# Reviewing an antibody Fv against YhbY

A glutamate projecting from a helix was the most distinctive residue of the site: a tyrosine, a proline and an arginine of the starting Fv all converged on it. The target was YhbY, a ribosome assembly RNA-binding protein from Spirochaetota.

Target sequence: METLKASDKKKLKQISHGMQPVIMLGKNGLTDALIKALKIELENHEVVKVRFQKFQDEKNDMIEGLASMTESTIIKIIGNVAVLYKKSSDPEKNIL

Starting Fv: VH: EVQLVQSGAEVKKPGESLRISCKGSGYDFTDDVITWVRQMPGKGLEWMGRIDLDDSETNYSPSFQGHVTISADKSISTAYLQWSSLKASDTAMYYCARYDRYRPHDDHYWGQGTLVTVSS VL: DIQMTQSPSSLSASVGDRVTITCRASQSVFGLVNWYQQKPGKAPKLLIYATSLLRSGVPSRFSGSGSGTDFTLTISSLQPEDFATYYCQQALKRSLLTFGQGTKVEIK

Here is the predicted structure of the unmutated complex.
Amino acid sequence: METLKASDKKKLKQISHGMQPVIMLGKNGLTDALIKALKIELENHEVVKVRFQKFQDEKNDMIEGLASMTESTIIKIIGNVAVLYKKSSDPEKNIL
Amino acid sequence: EVQLVQSGAEVKKPGESLRISCKGSGYDFTDDVITWVRQMPGKGLEWMGRIDLDDSETNYSPSFQGHVTISADKSISTAYLQWSSLKASDTAMYYCARYDRYRPHDDHYWGQGTLVTVSS
Amino acid sequence: DIQMTQSPSSLSASVGDRVTITCRASQSVFGLVNWYQQKPGKAPKLLIYATSLLRSGVPSRFSGSGSGTDFTLTISSLQPEDFATYYCQQALKRSLLTFGQGTKVEIK
Repeated sequence: METLKASDKKKLKQISHGMQPVIMLGKNGLTDALIKALKIELENHEVVKVRFQKFQDEKNDMIEGLASMTESTIIKIIGNVAVLYKKSSDPEKNIL
Repeated sequence: EVQLVQSGAEVKKPGESLRISCKGSGYDFTDDVITWVRQMPGKGLEWMGRIDLDDSETNYSPSFQGHVTISADKSISTAYLQWSSLKASDTAMYYCARYDRYRPHDDHYWGQGTLVTVSS
Repeated sequence: DIQMTQSPSSLSASVGDRVTITCRASQSVFGLVNWYQQKPGKAPKLLIYATSLLRSGVPSRFSGSGSGTDFTLTISSLQPEDFATYYCQQALKRSLLTFGQGTKVEIK
């Protein structure tokens, strides 16, 4: 249940192709406000793109931190954009 | 069930080589990050380094850089910790631990430990 | 690298006591702090990640708090099975993780 199948990861990557980043990580890093906003977006949309506007040297570590703090799964990383997935508690929103 | 099983205890002399192993089972090992942790007798935990099994990238604590080698064989789901020349100060318990690179909050499993004793 | 300074190094307590262990990071870790429990002869066990999130199966008497550089593990009512050594760990820089030196909790 906690590990995505390879077919699920592929489907989520395909869904993410046309999406715009709605969460921006800026100079203040992993703020409470950022984490709260990301949790809300994950609950509502399950797949969310996060753009790193700062912290290029730390971004790979900070992406893992984002996933840990939001209890989400890293689907892919392209340049300064991370794609995260978390199953919504609302079954009507489930995309898998 | 996810399990990490480490190789058995070792008794060695200074100057000898040694490779200990950490074998994973119960799912796809290739997404794992395997870390190695040293615990000297009566002392705390020391992070030694890691290997990311997706791309084989390794990172070492400065205290261990050049002294140990971390590697893996994905075909048998096994990570390794290796010394080319043991010192008496290498006497310790060695743990491997894993987490999923893509779900780092989940699946934190530890091996049972490997006791390495290095003495004349 | 990021140093984690843990205090106290040991403490004695009775069953039912409230126990507090603190951990200070040498720089901000953005709340990416884990707490581990280790019993003699056993591997460490993750209790808390991201400052305050309990690992599945961890009793609710364990809690974590903190921000910036200062972090706390609290056991609200110590039980006999809680006598162990506890370690904090920064998880911000996963390519160079660091542990605190440990806090041994002993029966009074």

All structures and binding changes were computed, and none was checked by measurement. H: and L: mark the binder's heavy and light chains, each numbered sequentially; unprefixed residues belong to the target. Each round was compared with the baseline, the best design up to that point.

## Round 1: H:Y99R + H:D106K

With H:Y99R + H:D106K, the binder was predicted to bind about as strongly as the baseline, which stayed in place. In CDR-H3, the hydrogen bond from H:Tyr99 to Glu64 became a salt bridge from arginine. H:Lys106 grazed Glu2, where aspartate had made no steady contact. Meanwhile H:Arg103 lost its hydrogen bond to Thr73, possibly offsetting the new charge pairing.

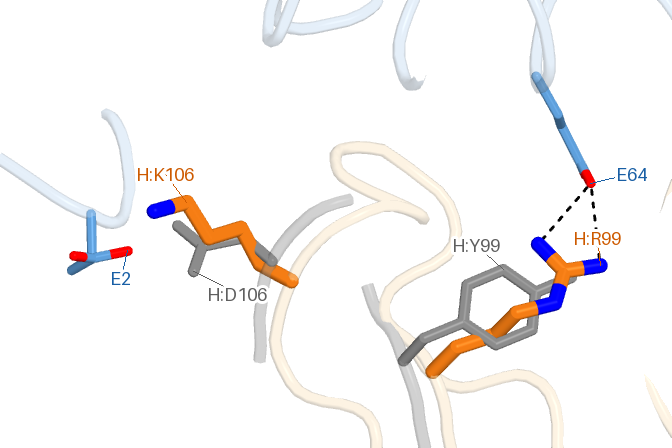
H:Y99R + H:D106K near Glu2 and Glu64, with old side chains gray, new ones orange and target residues blue. The close-ups each come from a single predicted structure, whose polar contacts are dashed; the text follows the consensus of the predictions, so the two can differ.

## Round 2: L:F30I + L:K93F

L:F30I + L:K93F was flagged for a predicted affinity loss and dropped. L:Phe30 in CDR-L1 had rested against Leu30, and L:Lys93 in CDR-L3 had brushed Asp61. The mutant could not be placed reliably on the target, so its contacts offered no explanation.

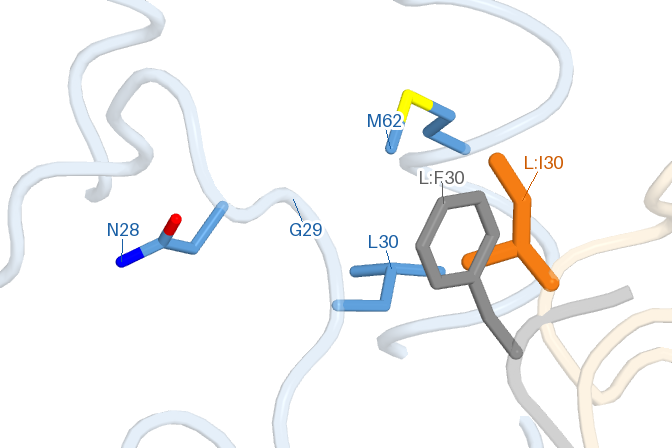
L:F30I beside Asn28, Gly29, Leu30 and Met62.

## Round 3: H:R101K + L:F30Y

Computed against the baseline, H:R101K + L:F30Y was positive for binding, and both mutations were kept. H:Lys101 skimmed Glu64 and Ile74 as arginine had, L:Tyr30 retained the aromatic contact with Leu30, and H:Arg103 stopped packing against Glu2. These contacts did not explain the gain, and neither conservative swap could be credited alone.

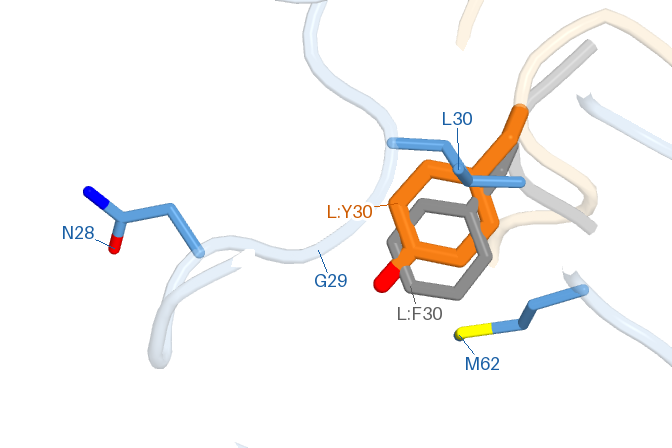
L:F30Y beside Asn28, Gly29, Leu30 and Met62.

## Round 4: H:Y99F

The H:Y99F binder was predicted to bind far more weakly than the baseline and was discarded. Phenylalanine removed only the hydroxyl that had hydrogen-bonded to Glu64, yet no dependable pose emerged. Since arginine had been tolerated in round 1, the position probably needed a hydrogen-bond donor for that carboxylate more than it needed a ring.

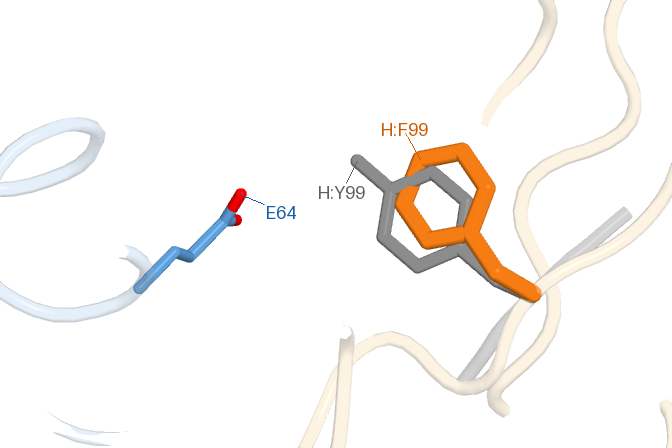
H:Y99F next to Glu64.

## Round 5: L:K93F

L:K93F on its own drew a flag for lower predicted affinity, so lysine stayed. It had made only a glancing contact with Asp61, and the mutant's placement was uncertain. Trading a positive charge for a hydrophobic ring plausibly suited this acidic surface poorly, and may have contributed to round 2.

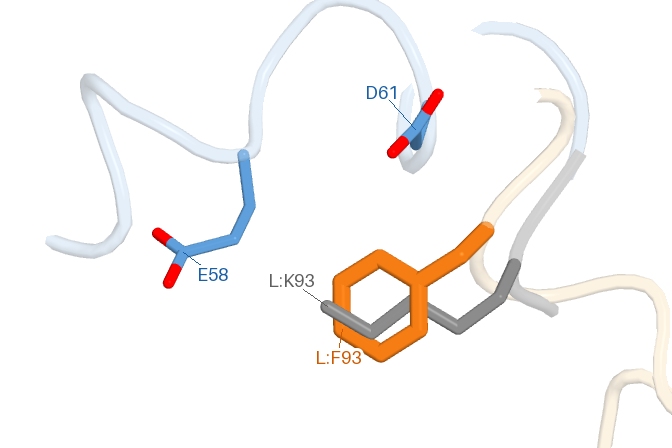
L:K93F near Glu58 and Asp61.

## Round 6: L:L92R

The computed outcome of L:L92R was strongly positive for binding, and it entered the baseline. In CDR-L3, leucine had scarcely reached Asp61 and Met62, whereas arginine formed a salt bridge with Glu58 in a target loop. Placing a long cationic side chain among acids apparently outweighed the loss of packing between H:His105 and Met1.

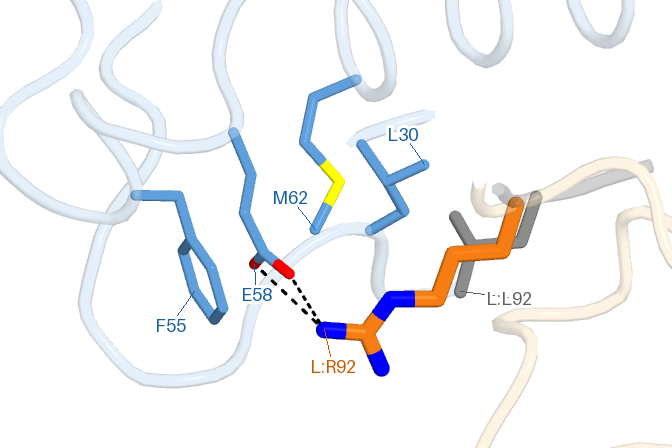
L:L92R among Leu30, Phe55, Glu58 and Met62.

## Round 7: H:Y102N + L:Y30I

With H:Y102N + L:Y30I, modelled binding was weaker than the baseline's, and neither mutation was kept. H:Asn102 preserved tyrosine's packing and backbone-to-backbone hydrogen bond with Ile74. L:Tyr30 had by now been covering Gly29, Leu30 and Met62, but isoleucine reached only Leu30. That smaller footprint was the likelier cause, though H:His105 regained its contact with Met1.

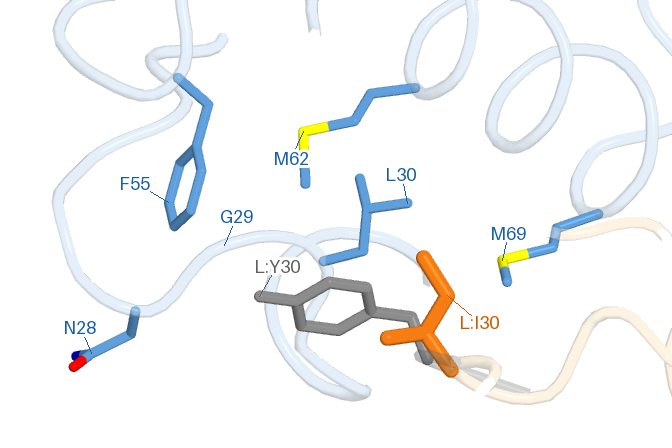
L:Y30I with Gly29, Leu30, Met62 and neighboring target residues.

## Round 8: L:R92K + L:R94K

L:R92K + L:R94K was flagged as making little difference to predicted affinity, and both arginines remained. L:Lys92 gave up the Glu58 salt bridge and merely brushed Asp61. L:Lys94 kept the backbone hydrogen bond to Asp61 and the salt bridge with Glu64, but lost the Asp61 bridge and shifted its packing from Asn60 to Asp61. This suggested that positive charge, more than one particular bridge, underlay round 6.

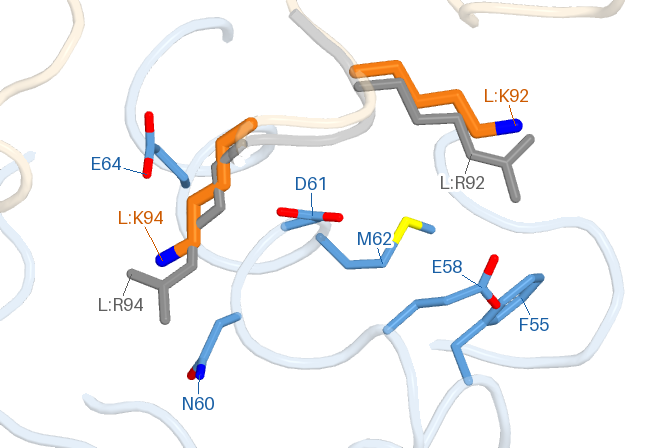
L:R92K + L:R94K near Glu58, Asn60, Asp61 and Glu64.

## Round 9: L:G31Q + L:R55Q

Against the baseline, L:G31Q + L:R55Q was computed to favor binding, and both were carried forward. L:Gly31 had lacked a steady contact, while glutamine's amide reached out from CDR-L1 to hydrogen-bond with Asp32. In CDR-L2, neither L:Arg55 nor its replacement engaged the target steadily. The new bond was the natural explanation, although the mutations were never separated.

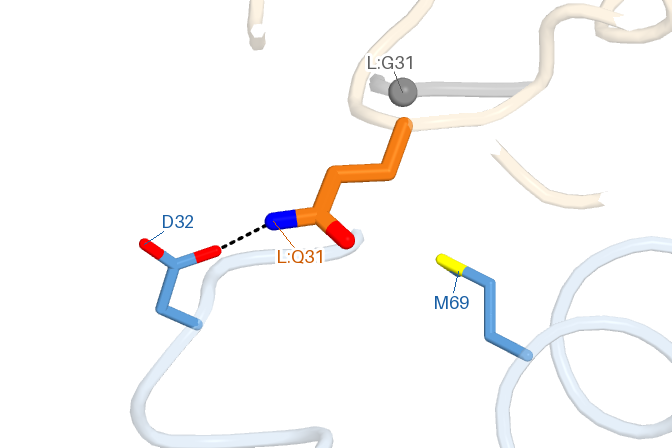
L:G31Q near Asp32 and Met69.

## Round 10: H:K101H

The H:K101H binder was predicted to bind more weakly than the baseline, so lysine was retained. Histidine packed against Glu64 and hydrogen-bonded to it, where lysine had only skimmed Glu64 and Ile74. The added contacts did not account for the loss. Lysine and the original arginine were both cationic, so a largely neutral histidine may have forfeited longer-range attraction.

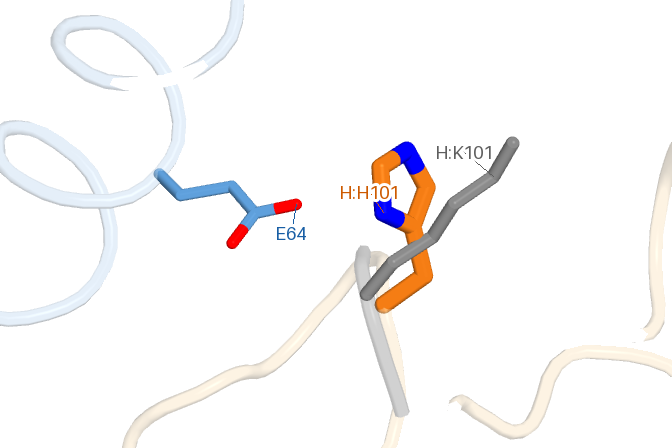
H:K101H next to Glu64.

## Round 11: H:Y102N + L:Y30I

Repeated on the newer baseline, H:Y102N + L:Y30I was again flagged for a predicted affinity loss and set aside. H:Asn102 held both contacts with Ile74, consistent with a backbone pairing that asks little of the side chain. L:Ile30 again lost Gly29 and Met62, which a short branched side chain seemed unable to span.

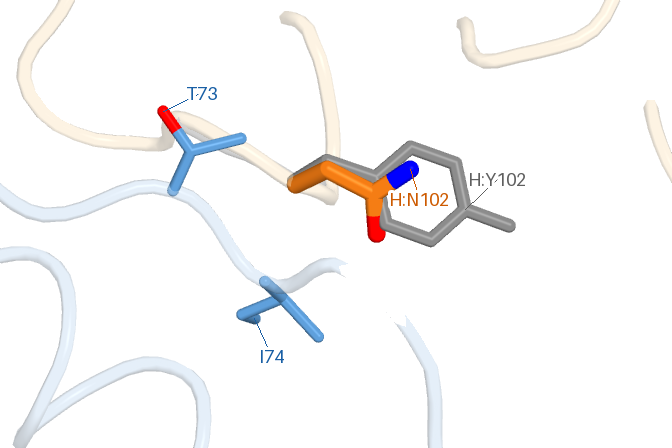
H:Y102N beside Thr73 and Ile74.

## Round 12: L:L53Y + L:R94N

The computed outcome of L:L53Y + L:R94N was flat for binding, leaving the baseline unchanged. L:Tyr53 kept leucine's packing against Glu71 and added hydrogen bonds to Lys39 and the Met69 backbone. L:Asn94 replaced the Glu64 salt bridge with a hydrogen bond and engaged Asp61 more closely. L:Ser95 also bonded to Asp61, and H:Arg50 picked up a bridge with Glu64. The richer polar network may only have repaid the lost charge and the cost of displacing water.

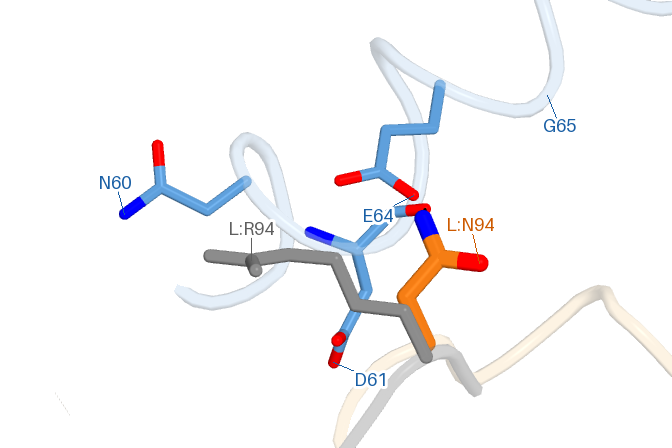
L:R94N among Asn60, Asp61, Glu64 and Gly65.

## Round 13: L:L32W + L:A50M

With L:L32W + L:A50M, predicted binding fell far below the baseline, and the pair was rejected. L:Leu32 had lain against Gly65 and Met69 on the helix, with L:Ala50 also touching Met69. The mutant had no trustworthy pose. Glycine lets a partner approach a helix closely, so the larger side chains may have overcrowded a snug fit.

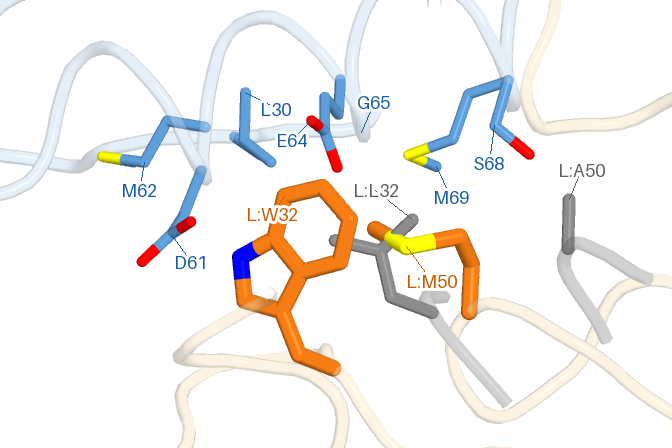
L:L32W + L:A50M with Gly65, Ser68, Met69 and surrounding target residues.

## Round 14: L:Y30K + L:Y49F

L:Y30K + L:Y49F was flagged for a large predicted affinity loss, and both tyrosines stayed. L:Lys30 only grazed Asn28 and Leu30, surrendering the ring's packing across Gly29, Leu30 and Met62. In the framework, L:Phe49 still lay against Glu71 but could not hydrogen-bond to it. L:Arg94 also lost its Glu64 salt bridge. Either mutation could have driven the decline.

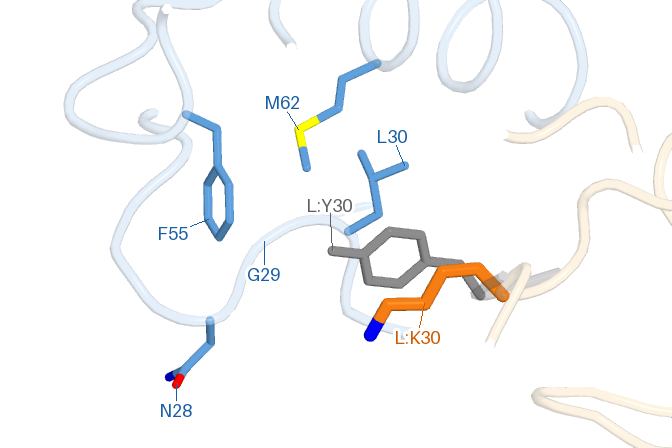
L:Y30K near Asn28, Gly29, Leu30, Phe55 and Met62.

## Round 15: L:L32A + L:S95A

Computed against the baseline, L:L32A + L:S95A was strongly negative for binding and was not adopted. L:Ala32 lost leucine's contacts with Gly65 and Met69, while L:Ala95 brushed Asp61 much as serine had. Lost hydrophobic packing on the helix was the likelier cause, and a new contact between L:Gln31 and Met69 did not make up for it.

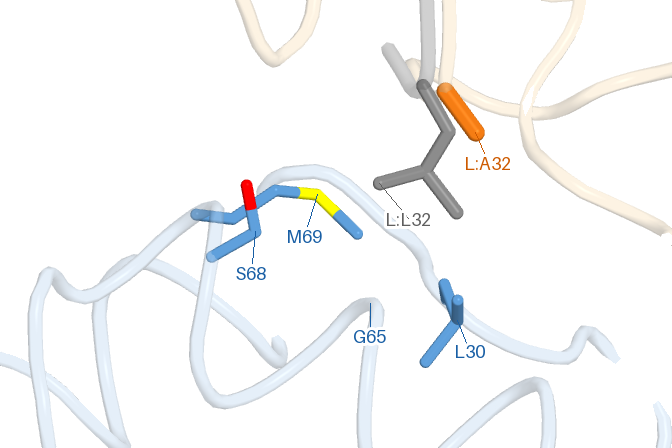
L:L32A near Leu30, Gly65, Ser68 and Met69.

## Round 16: H:Y102N + L:L53N

The H:Y102N + L:L53N binder was predicted to bind about as strongly as the baseline, which was retained. H:Asn102 again preserved the Ile74 contacts, L:Asn53 weakened leucine's packing with Glu71 to a slight touch, and L:Gln31 gained contact with Met69. This tolerance pointed toward L:Y30I as the liability in rounds 7 and 11, without proving it.

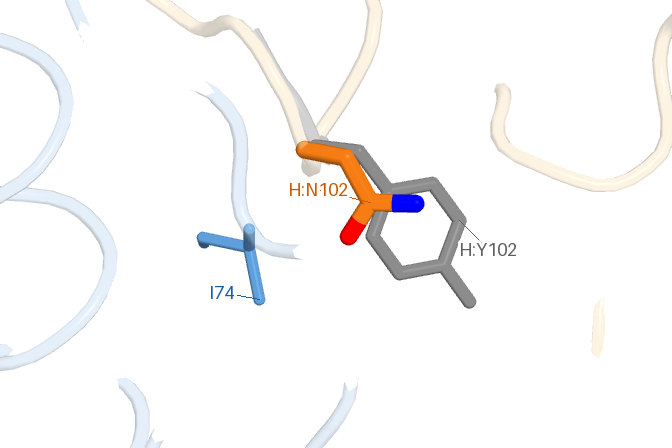
H:Y102N next to Ile74.

## The final design and what the target wants

The best design came from round 9 and carried H:R101K + L:F30Y + L:G31Q + L:R55Q + L:L92R. It was predicted to bind far better than the start, with a confidently modelled interface.

Final Fv: VH: EVQLVQSGAEVKKPGESLRISCKGSGYDFTDDVITWVRQMPGKGLEWMGRIDLDDSETNYSPSFQGHVTISADKSISTAYLQWSSLKASDTAMYYCARYDKYRPHDDHYWGQGTLVTVSS VL: DIQMTQSPSSLSASVGDRVTITCRASQSVYQLVNWYQQKPGKAPKLLIYATSLLQSGVPSRFSGSGSGTDFTLTISSLQPEDFATYYCQQARKRSLLTFGQGTKVEIK

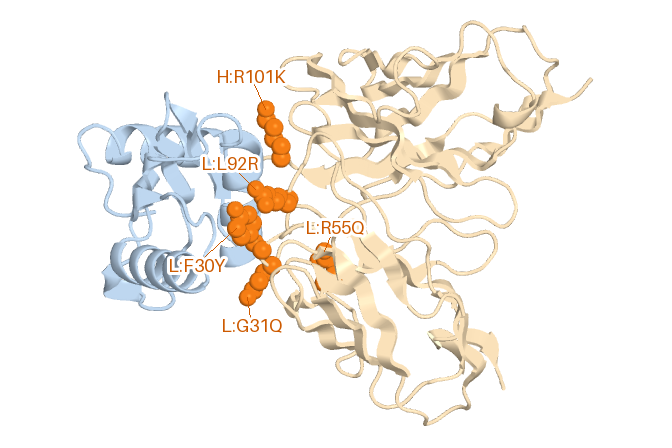
The final complex, with the target pale blue, the binder pale orange and side chains that differ from the start as orange spheres.

The predictions favored positive charge facing Glu58, Asp61 and Glu64. In the final model L:Arg92 and L:Lys93 paired with Glu58, and L:Arg94 with Glu64, although asparagine was tolerated there. Glu64 was best served by a hydrogen-bond donor at H:99 and a nearby cation at H:101. The rest of the CDR-H3 interface ran from the H:102 backbone at Ile74 through H:Arg103, H:Pro104 and H:His105, the last three never varied.

Around Leu30, Met62, Gly65 and Met69, the models preferred an aromatic ring at L:30, a medium hydrophobe at L:32 and a small residue at L:50. Hydrogen-bonding side chains at L:31 and L:49 met Asp32 and Glu71 on the flanks. These preferences were inferred from paired mutations, as was the latitude at H:102 and L:53.

The predictions argued against phenylalanine at H:99 or L:93, against giving up the L:30 ring, and against greatly enlarging or shrinking L:32. Extra hydrogen bonds alone did not reliably raise predicted affinity.